The target is 2-iminobutanoate/2-iminopropanoate deaminase, an enzyme from a bilaterian animal. The site lies mostly in its loops, facing helices 2 and 3 of a 93-residue minibinder.

Target sequence: MASLVRRIICTTKAPAAIGPYSQAVVVEKTMYISGQLGMDPASGQLVSGGVLEEAKQALKNMGEILKAAGCNYSNVVKTTVLLADMNDFTGVNEVYKQVFQDNFPARAAYQVAKLPKEGRIEIEAIAVVGSIVDATSAL

Starting binder: SMSEAEKRKRYKELYKEFKKQLKVLVAESVKKGLTQDEFYKELQRAFERFAKENEDAEMDARFYQKLEQLIWKALLEFLKLRAKANGGGGASQ

Co-folded model of the target and the binder:
């Protein structure tokens, strides 16, 4: 059997992976992106302003990781949205829609007991690297 | 552009330099009595600053992750030394 190549994705424009994990890993065409908190990589702090500002920063961090792999948000096919409080979901959706506009990723969203750094939101994603053609456009 | 031998030498120098910076940061942070969260923030700042200062090295992802592993080791060392300082003494770095 031929071996699969693992690519580690790293960028200084997203929070450093402090711990036994990578910011993202690519195997073949599939990119697995670690959950992103609303942490400003320059300050090392969660951004102020509450869950919506944390969501904007988390998505920005994800965007920088995607860019480091030669991708963008349109390459994302799956997200998992972890919330400290499910009541924030409607507002988070408005921020989320600014980033994932057409052909939305598949998604799970749910409340957790606690997030790292007392964050209000964490978003992880799976992306496919390379050019994507939507089947509905071919019809 | 740099040959592979020149690139390897440059990365070796950067690794040693960053390791030295992290050792100093750990020692100073223990002395200052930083919390884990405060030290975590200092690690993020130190990494971002080091990477920005050395943008011309065009660090590849594999090397970048080696630097991240140094940061993780620094966090573990800080926690070990902080626990010793709180628990009745320990060697400083």
């Amino acid at each position: 059997m031929a071996s699969l190549v693992r690519r580690i994705i790293c960028t200084t424009k997203a929070p450093a992976a402090i711990g036994p994990y990578s910011q993202a890993v690519v195997v073949e065409k599939t990119m697995y992106i670690s959950g992103q908190l609303g942490m400003d990589p320059a300050s090392g702090q969660l951004v102020s302003g509450g869950v919506l500002e944390e969501a904007k920063q988390a998505l920005k961090n994800m965007g920088e990781i995607l860019k480091a792999a030669g991708c963008n948000y349109s390459n994302v096919v799956k997200t998992t949205v972890l919330l400290a409080d499910m009541n924030d979901f409607t507002g988070v959706n408005e921020v989320y829609k600014q980033v994932f506009q057409d052909n939305f990723p598949a998604r799970a969203a749910y409340q957790v007991a606690k997030l790292p750094k007392e964050g209000r939101i964490e978003i992880e994603a799976i992306a496919v690297v390379g050019s994507i053609v939507d089947a509905t456009s071919a019809l | 552009s740099m040959s592979e031998a020149e690139k390897r030498k440059r990365y070796k120098e950067l690794y040693k330099e960053f390791k030295k910076q992290l050792k100093v940061l750990v020692a100073e942070s223990v002395k200052k009595g930083l919390t884990q969260d405060e030290f975590y923030k200092e690690l993020q700042r130190a990494f971002e600053r080091f990477a920005k200062e050395n943008e011309d090295a065009e660090m590849d992802a594999r090397f970048y992750q080696k630097l991240e592993q140094l940061i993780w080791k620094a966090l573990l060392e800080f926690l070990k030394l902080r626990a010793k300082a709180n628990g009745g003494g320990g060697a400083s770095q």

All structures and binding changes here are computed predictions, not observations. Each round makes one mutation in the running best binder.

## Round 1: W72K

Which is predicted to bind more tightly, the W72K variant or the starting design?

The starting design. Binder Trp72, on helix 3, rests against target Gly19 and Pro20, while the lysine variant cannot be placed reliably. A flexible, charged chain is probably a poor substitute for a broad ring there.

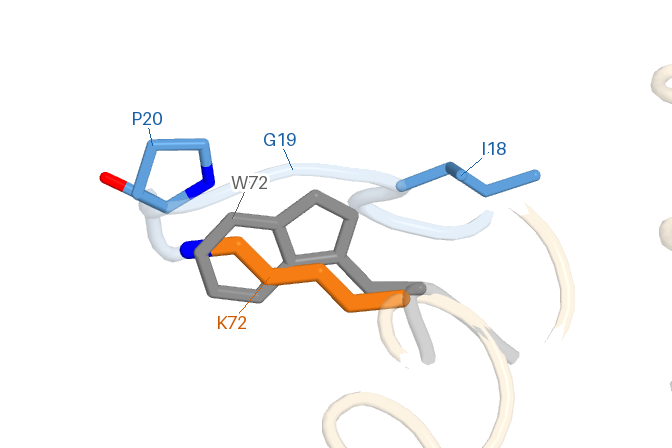
W72K overlaid on the earlier pose, with the old side chain gray, the new one orange and target Ile18, Gly19 and Pro20 blue. Throughout, dashed lines are the polar contacts of just the one model drawn; the discussion ignores those that don't recur across predictions.

## Round 2: Y40L

Is Y40L likely to harm binding?

Yes, it is predicted to. Binder Tyr40, on helix 2, spans target Ile18, Met39 and Lys117. With leucine, the binding arrangement becomes uncertain, suggesting that a smaller hydrophobic group cannot cover the same patch.

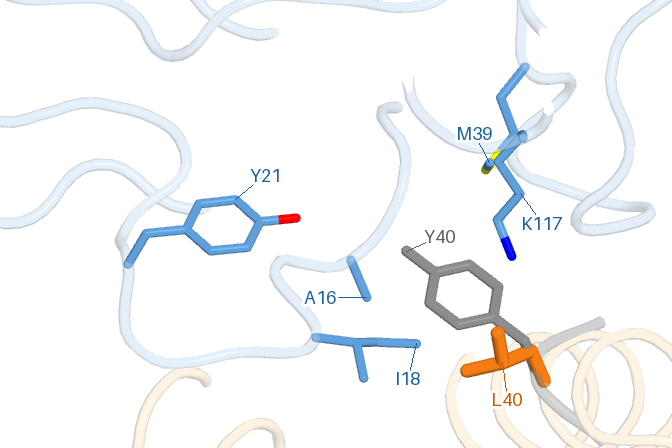
Y40L with target Ile18, Met39 and Lys117.

## Round 3: E68V

How does the E68V variant bind compared with the running best?

About equally in the prediction, so it is not kept. Binder Glu68, on helix 3, contacts target Ala16 and Ala17 and hydrogen-bonds to the latter's backbone. Valine only grazes Ala17, and binder Gln65 loses its bond to target Ser22. The contacts do not explain why these losses are tolerated.

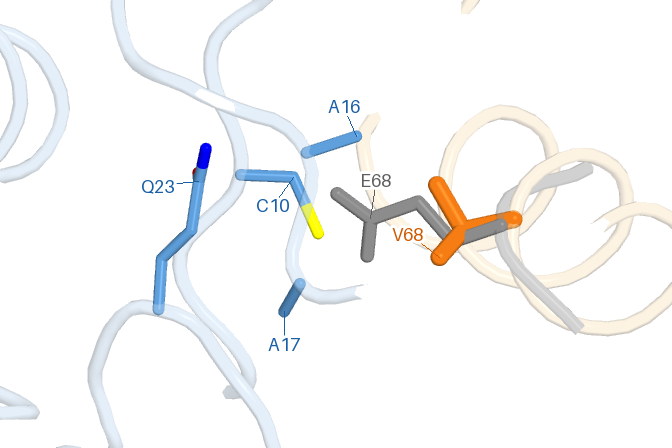
E68V with target Cys10, Ala16 and Ala17.

## Round 4: W72Q

Does W72Q damage binding?

It does; predicted binding suffers. The ring covering target Gly19 and Pro20 is gone, and no dependable pose emerges. Glutamine is neutral, so lysine's charge was probably not the only problem at this position.

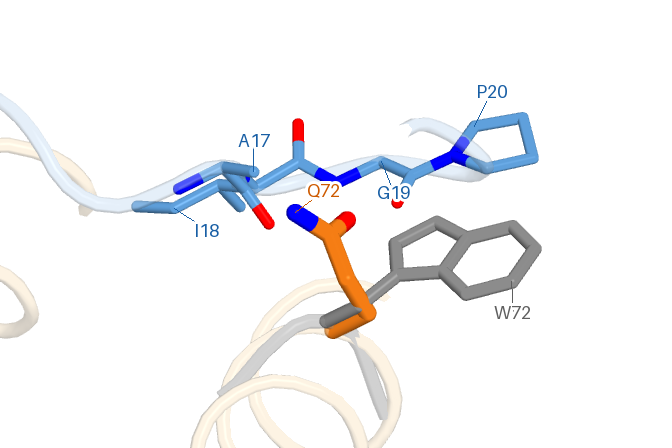
W72Q overlaid on the earlier pose, with target Ile18, Gly19 and Pro20.

## Round 5: E48Q

Which should bind more tightly, the E48Q variant or the running best?

The variant is predicted to, and it becomes the running best. Binder Glu48, on helix 2, only brushes target Thr12, Pro41 and Ala42. Glutamine settles against Thr12 and Pro41 and hydrogen-bonds to the Thr12 backbone, although binder Gln44 loses contact with target Met39. Shedding the charge may let this side chain approach more closely.

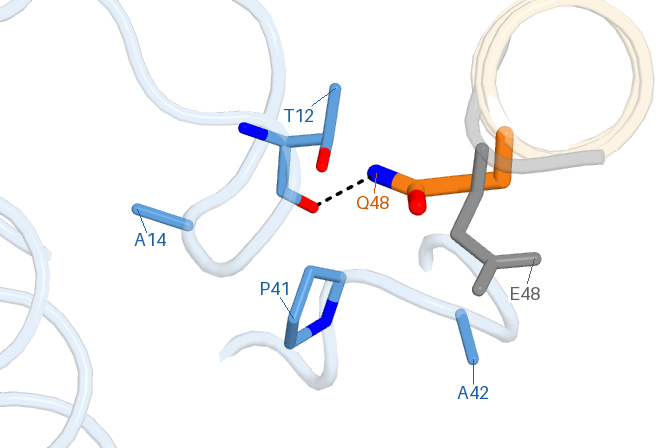
E48Q with target Thr12, Pro41 and Ala42.

## Round 6: E68D

Is E68D likely to be harmful?

Yes, the predicted loss is large. Binder Glu68 reaches the backbone of target Ala17, whereas the aspartate variant has no trustworthy placement. Since valine is tolerated without that bond, the trouble may be a charge held in the interface on a chain too short to find a partner.

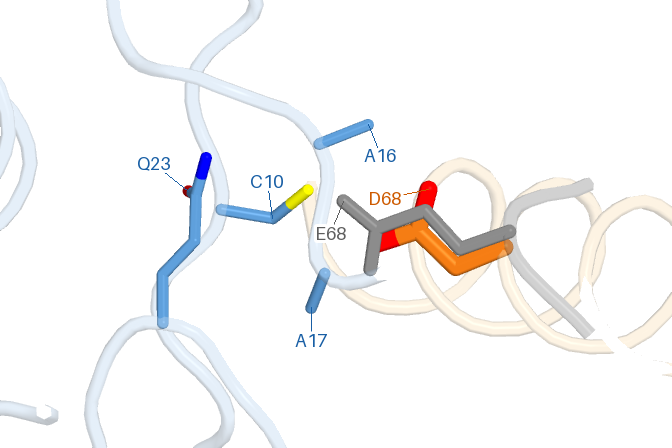
E68D with target Cys10, Ala16 and Ala17.

## Round 7: K41A

How does the K41A variant compare with the running best?

It is predicted to bind more tightly and is carried forward. Binder Lys41, on helix 2, lies against target Gly44 and Gln45; alanine touches only Gly44. Confining a long, charged chain beside this loop may cost more than the extra contact returns.

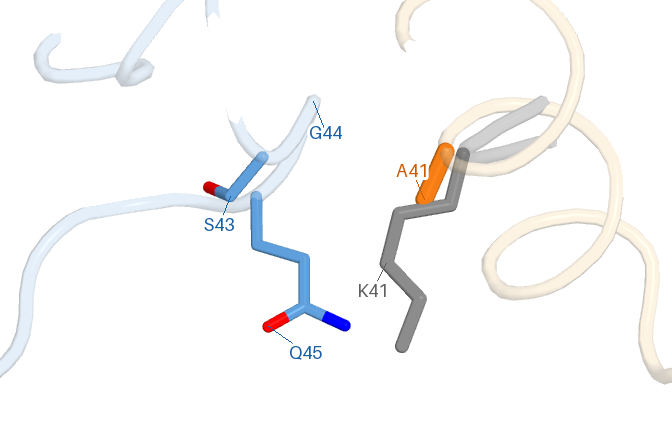
K41A with target Ser43, Gly44 and Gln45.

## Round 8: R45L

Does R45L weaken binding?

It does in the model. Binder Arg45, on helix 2, leans on target Ser43 and hydrogen-bonds to its backbone. Leucine keeps the contact without the bond, and a purely nonpolar group may suit this polar spot poorly.

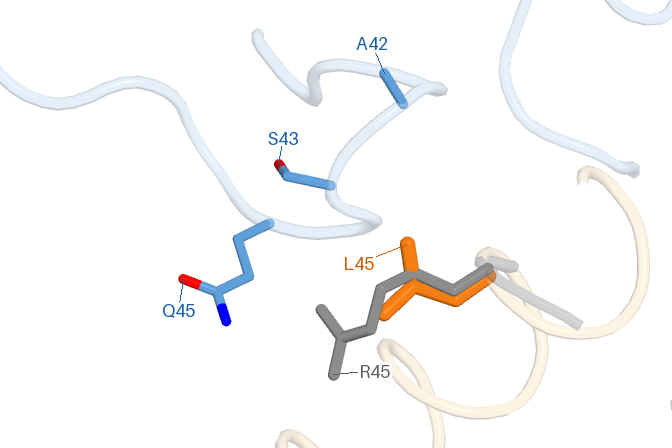
R45L with target Ala42, Ser43 and Gln45.

## Round 9: Q65E

Which binds more tightly, the Q65E variant or the running best?

The prediction favors the running best. Binder Gln65, on helix 3, touches target Ile8 and hydrogen-bonds to target Ser22. Glutamate retains only the Ile8 contact. That bond also disappears in round 3 without net cost, so the added charge may be the larger problem.

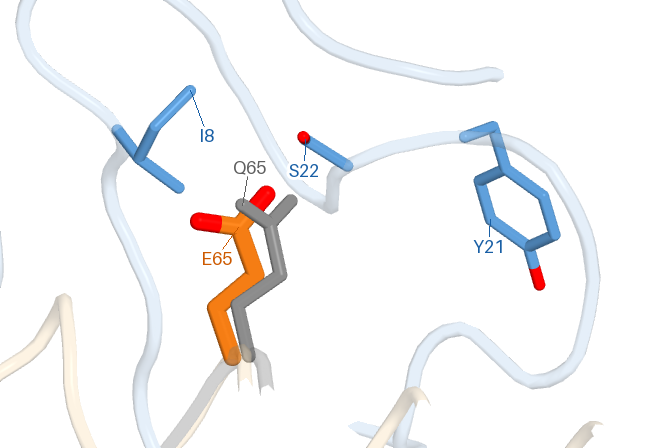
Q65E with target Ile8, Tyr21 and Ser22.

## Round 10: Q44F

Is Q44F likely to hurt binding?

Yes, predicted binding falls sharply. Binder Gln44, on helix 2, fits among target Pro15, Ala16, Ile18 and Gly44 and hydrogen-bonds to the Ala16 backbone. Phenylalanine loses that bond while reaching target Met39 and Ser43. Binder Gln48 gains contacts, but binder Tyr40, Ala41 and Leu43 part from target Met39, Gly44 and Ile18, respectively. The bulky ring seems to disturb its neighbors' fit.

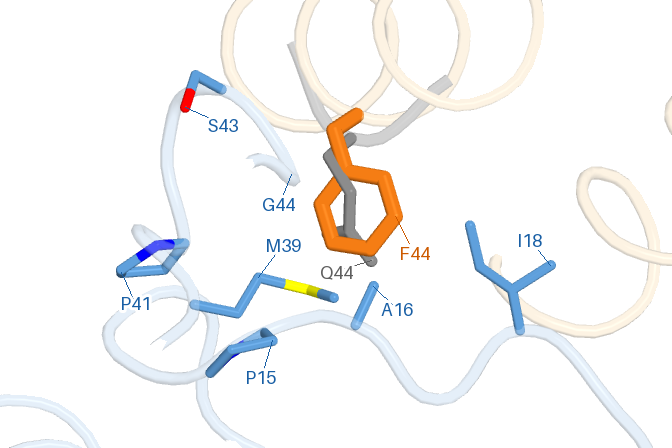
Q44F with target Pro15, Ala16, Ile18, Met39, Ser43 and Gly44.

## Round 11: Y64L

How does the Y64L variant bind relative to the running best?

More tightly, as modelled, so the mutation is kept. Binder Tyr64, on helix 3, contacts target Cys10, Thr11 and Thr12 at this stage, with a hydrogen bond to the Thr11 backbone. Leucine retains only Cys10 and Thr12. It may fit more comfortably, though the contacts alone do not explain the gain.

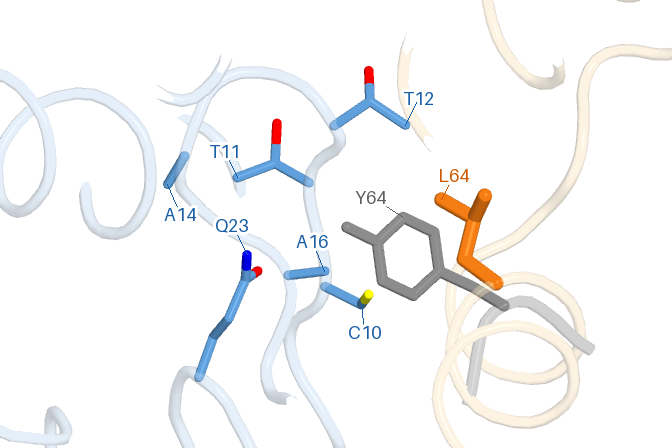
Y64L with target Cys10, Thr11 and Thr12.

## Round 12: E68L

Does E68L damage binding?

It does; computed binding weakens. Leucine touches target Ala16 but gives up glutamate's hold on target Ala17. Binder Ala61 also loses target Cys10, and binder Gln65 its bond to target Ser22. Given that valine is tolerated, leucine's extra bulk may be nudging helix 3.

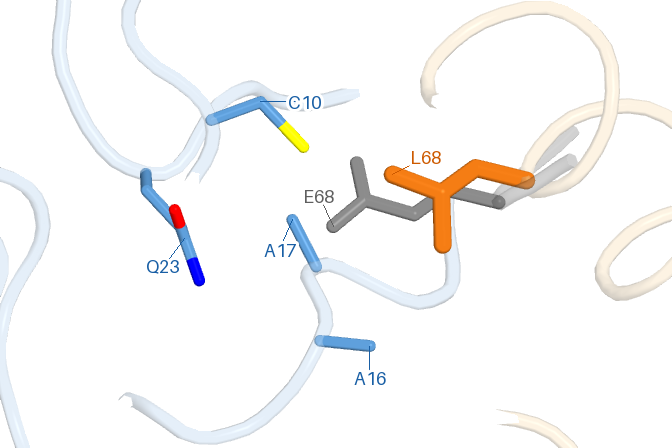
E68L with target Cys10, Ala16 and Ala17.

## Round 13: L64W

Which holds the target more tightly, the L64W variant or the running best?

The running best is expected to. Leucine and tryptophan both meet target Cys10 and Thr12, so the large ring adds no partners. Together with round 11, this suggests that the spot prefers a compact aliphatic group to an aromatic one.

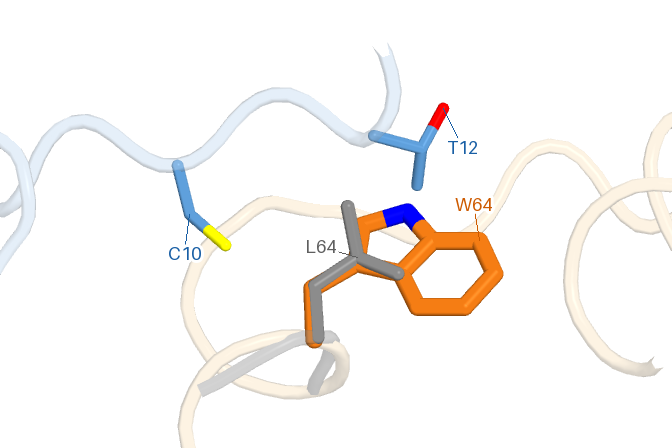
L64W with target Cys10 and Thr12.

## Round 14: R45K

Is R45K likely to be harmful?

No, it is predicted to be neutral, and binder Arg45 stays. Like leucine, lysine touches target Ser43 without arginine's backbone bond. That it fares better suggests a long, positively charged chain matters more than the bond itself.

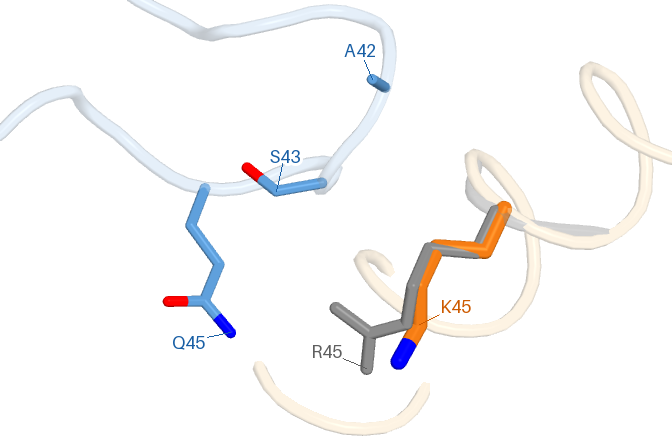
R45K with target Ala42, Ser43 and Gln45.

## Round 15: W72Q

How does W72Q, made in the current running best, compare with it?

Predicted binding is far weaker. Binder Trp72 now covers target Ile18, Gly19 and Pro20. Glutamine reaches only Gly19, and binder Leu75 loses target Ile18 too. The ring apparently helps seat this part of helix 3 against the loop.

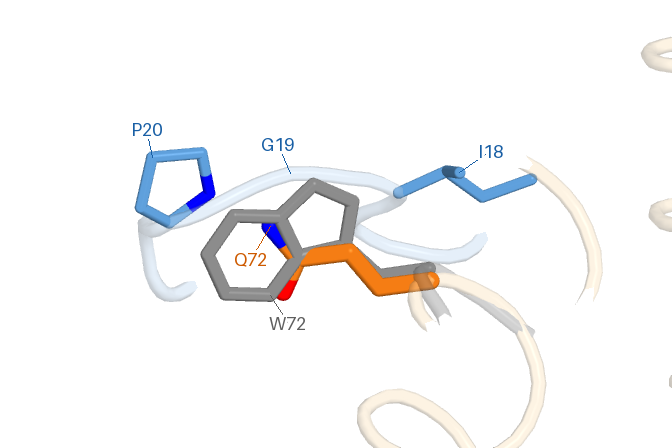
W72Q with target Ile18, Gly19 and Pro20.

## Round 16: Q48L

Does Q48L impair binding?

It doesn't; predicted binding is stable, and binder Gln48 stays. Glutamine bonds to the backbone of target Thr12 and touches target Pro41, while leucine lies against target Thr12 and Ala42. Both are uncharged, so the gain in round 5 may owe more to charge removal and closer contact than to the hydrogen bond.

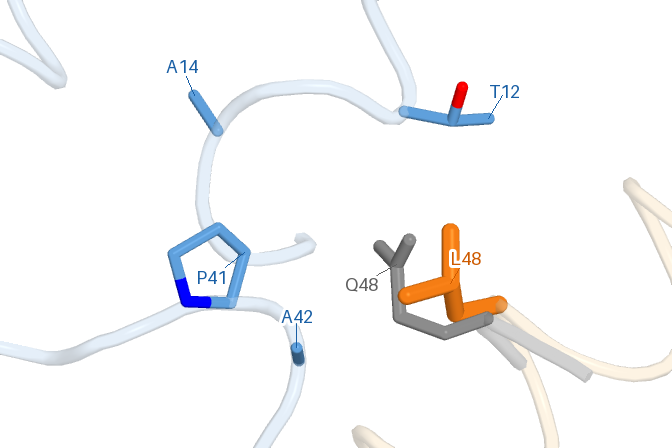
Q48L with target Thr12, Pro41 and Ala42.

## Round 17: I71L

Which binds more tightly, the I71L variant or the running best?

The variant, by prediction, and it becomes the running best. At this helix 3 position, both isomers contact target Ile18. Leucine's different branching may fit better or favor the helix, but the unchanged contact does not settle why.

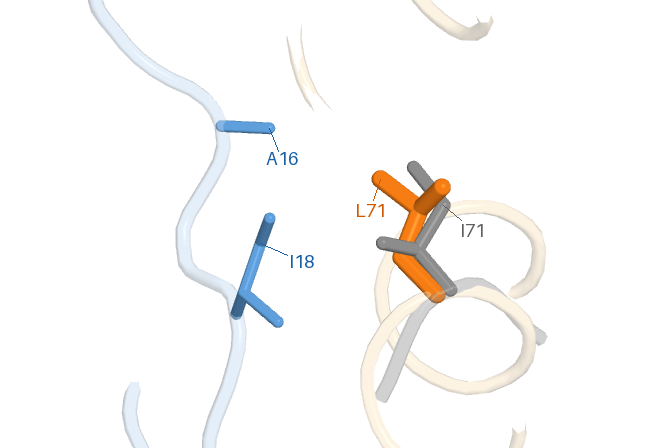
I71L with target Ala16 and Ile18.

## Round 18: L71K

Is L71K likely to harm binding?

Yes, severely, according to the model. Binder Leu71 sits against target Ile18, whereas the lysine variant finds no convincing position. Burying a charge against that hydrophobic side chain is probably costly.

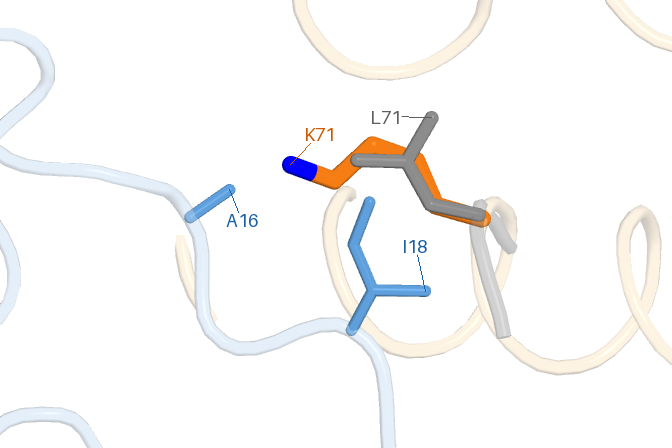
L71K with target Ala16 and Ile18.

## Round 19: L71F

How does the L71F variant bind compared with the running best?

Much more weakly in the prediction. Phenylalanine keeps leucine's contact with target Ile18, but binder Leu75 loses its own. The ring probably crowds the cluster, so size appears to matter as well as hydrophobicity.

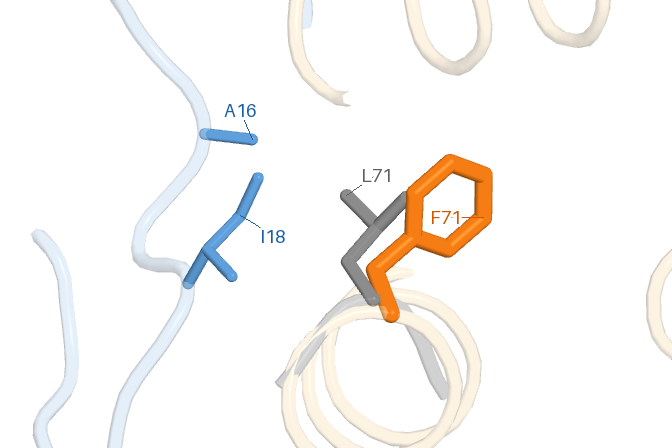
L71F with target Ala16 and Ile18.

## The resulting design

The overall best is the round 17 design, which carries K41A, E48Q, Y64L and I71L. It is predicted to bind far better than the start, with a confidently modelled interface.

Final binder: SMSEAEKRKRYKELYKEFKKQLKVLVAESVKKGLTQDEFYAELQRAFQRFAKENEDAEMDARFLQKLEQLLWKALLEFLKLRAKANGGGGASQ

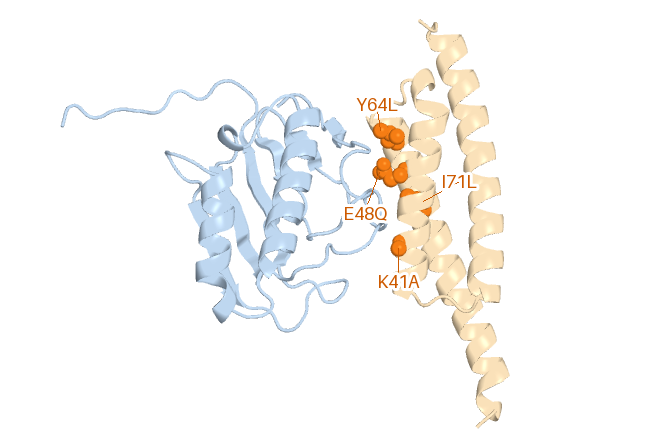
The final complex, with the target pale blue, the binder pale orange and side chains that differ from the start as orange spheres.

## What this target wants

The predictions favor a closely fitted hydrophobic cluster around target Ile18, formed by binder Tyr40, Leu43, Leu71, Trp72 and Leu75. Among the residues tried, they prefer tyrosine at 40, leucine at 71 and tryptophan at 72, where the ring also covers target Gly19 and Pro20.

Around that cluster, they favor binder Gln44 and Glu68 reaching the backbone of target Ala16 and Ala17, though valine is tolerated at 68. Elsewhere on the binder they favor a small residue at 41, a positive one at 45, an uncharged one at 48, leucine at 64 and glutamine at 65. The salt bridge from binder Asp37 to target Lys117 is present but untested.

The binder changes to avoid, judging by the largest predicted losses, are phenylalanine at 44 or 71, aspartate at 68, lysine at 71 and a polar replacement for Trp72.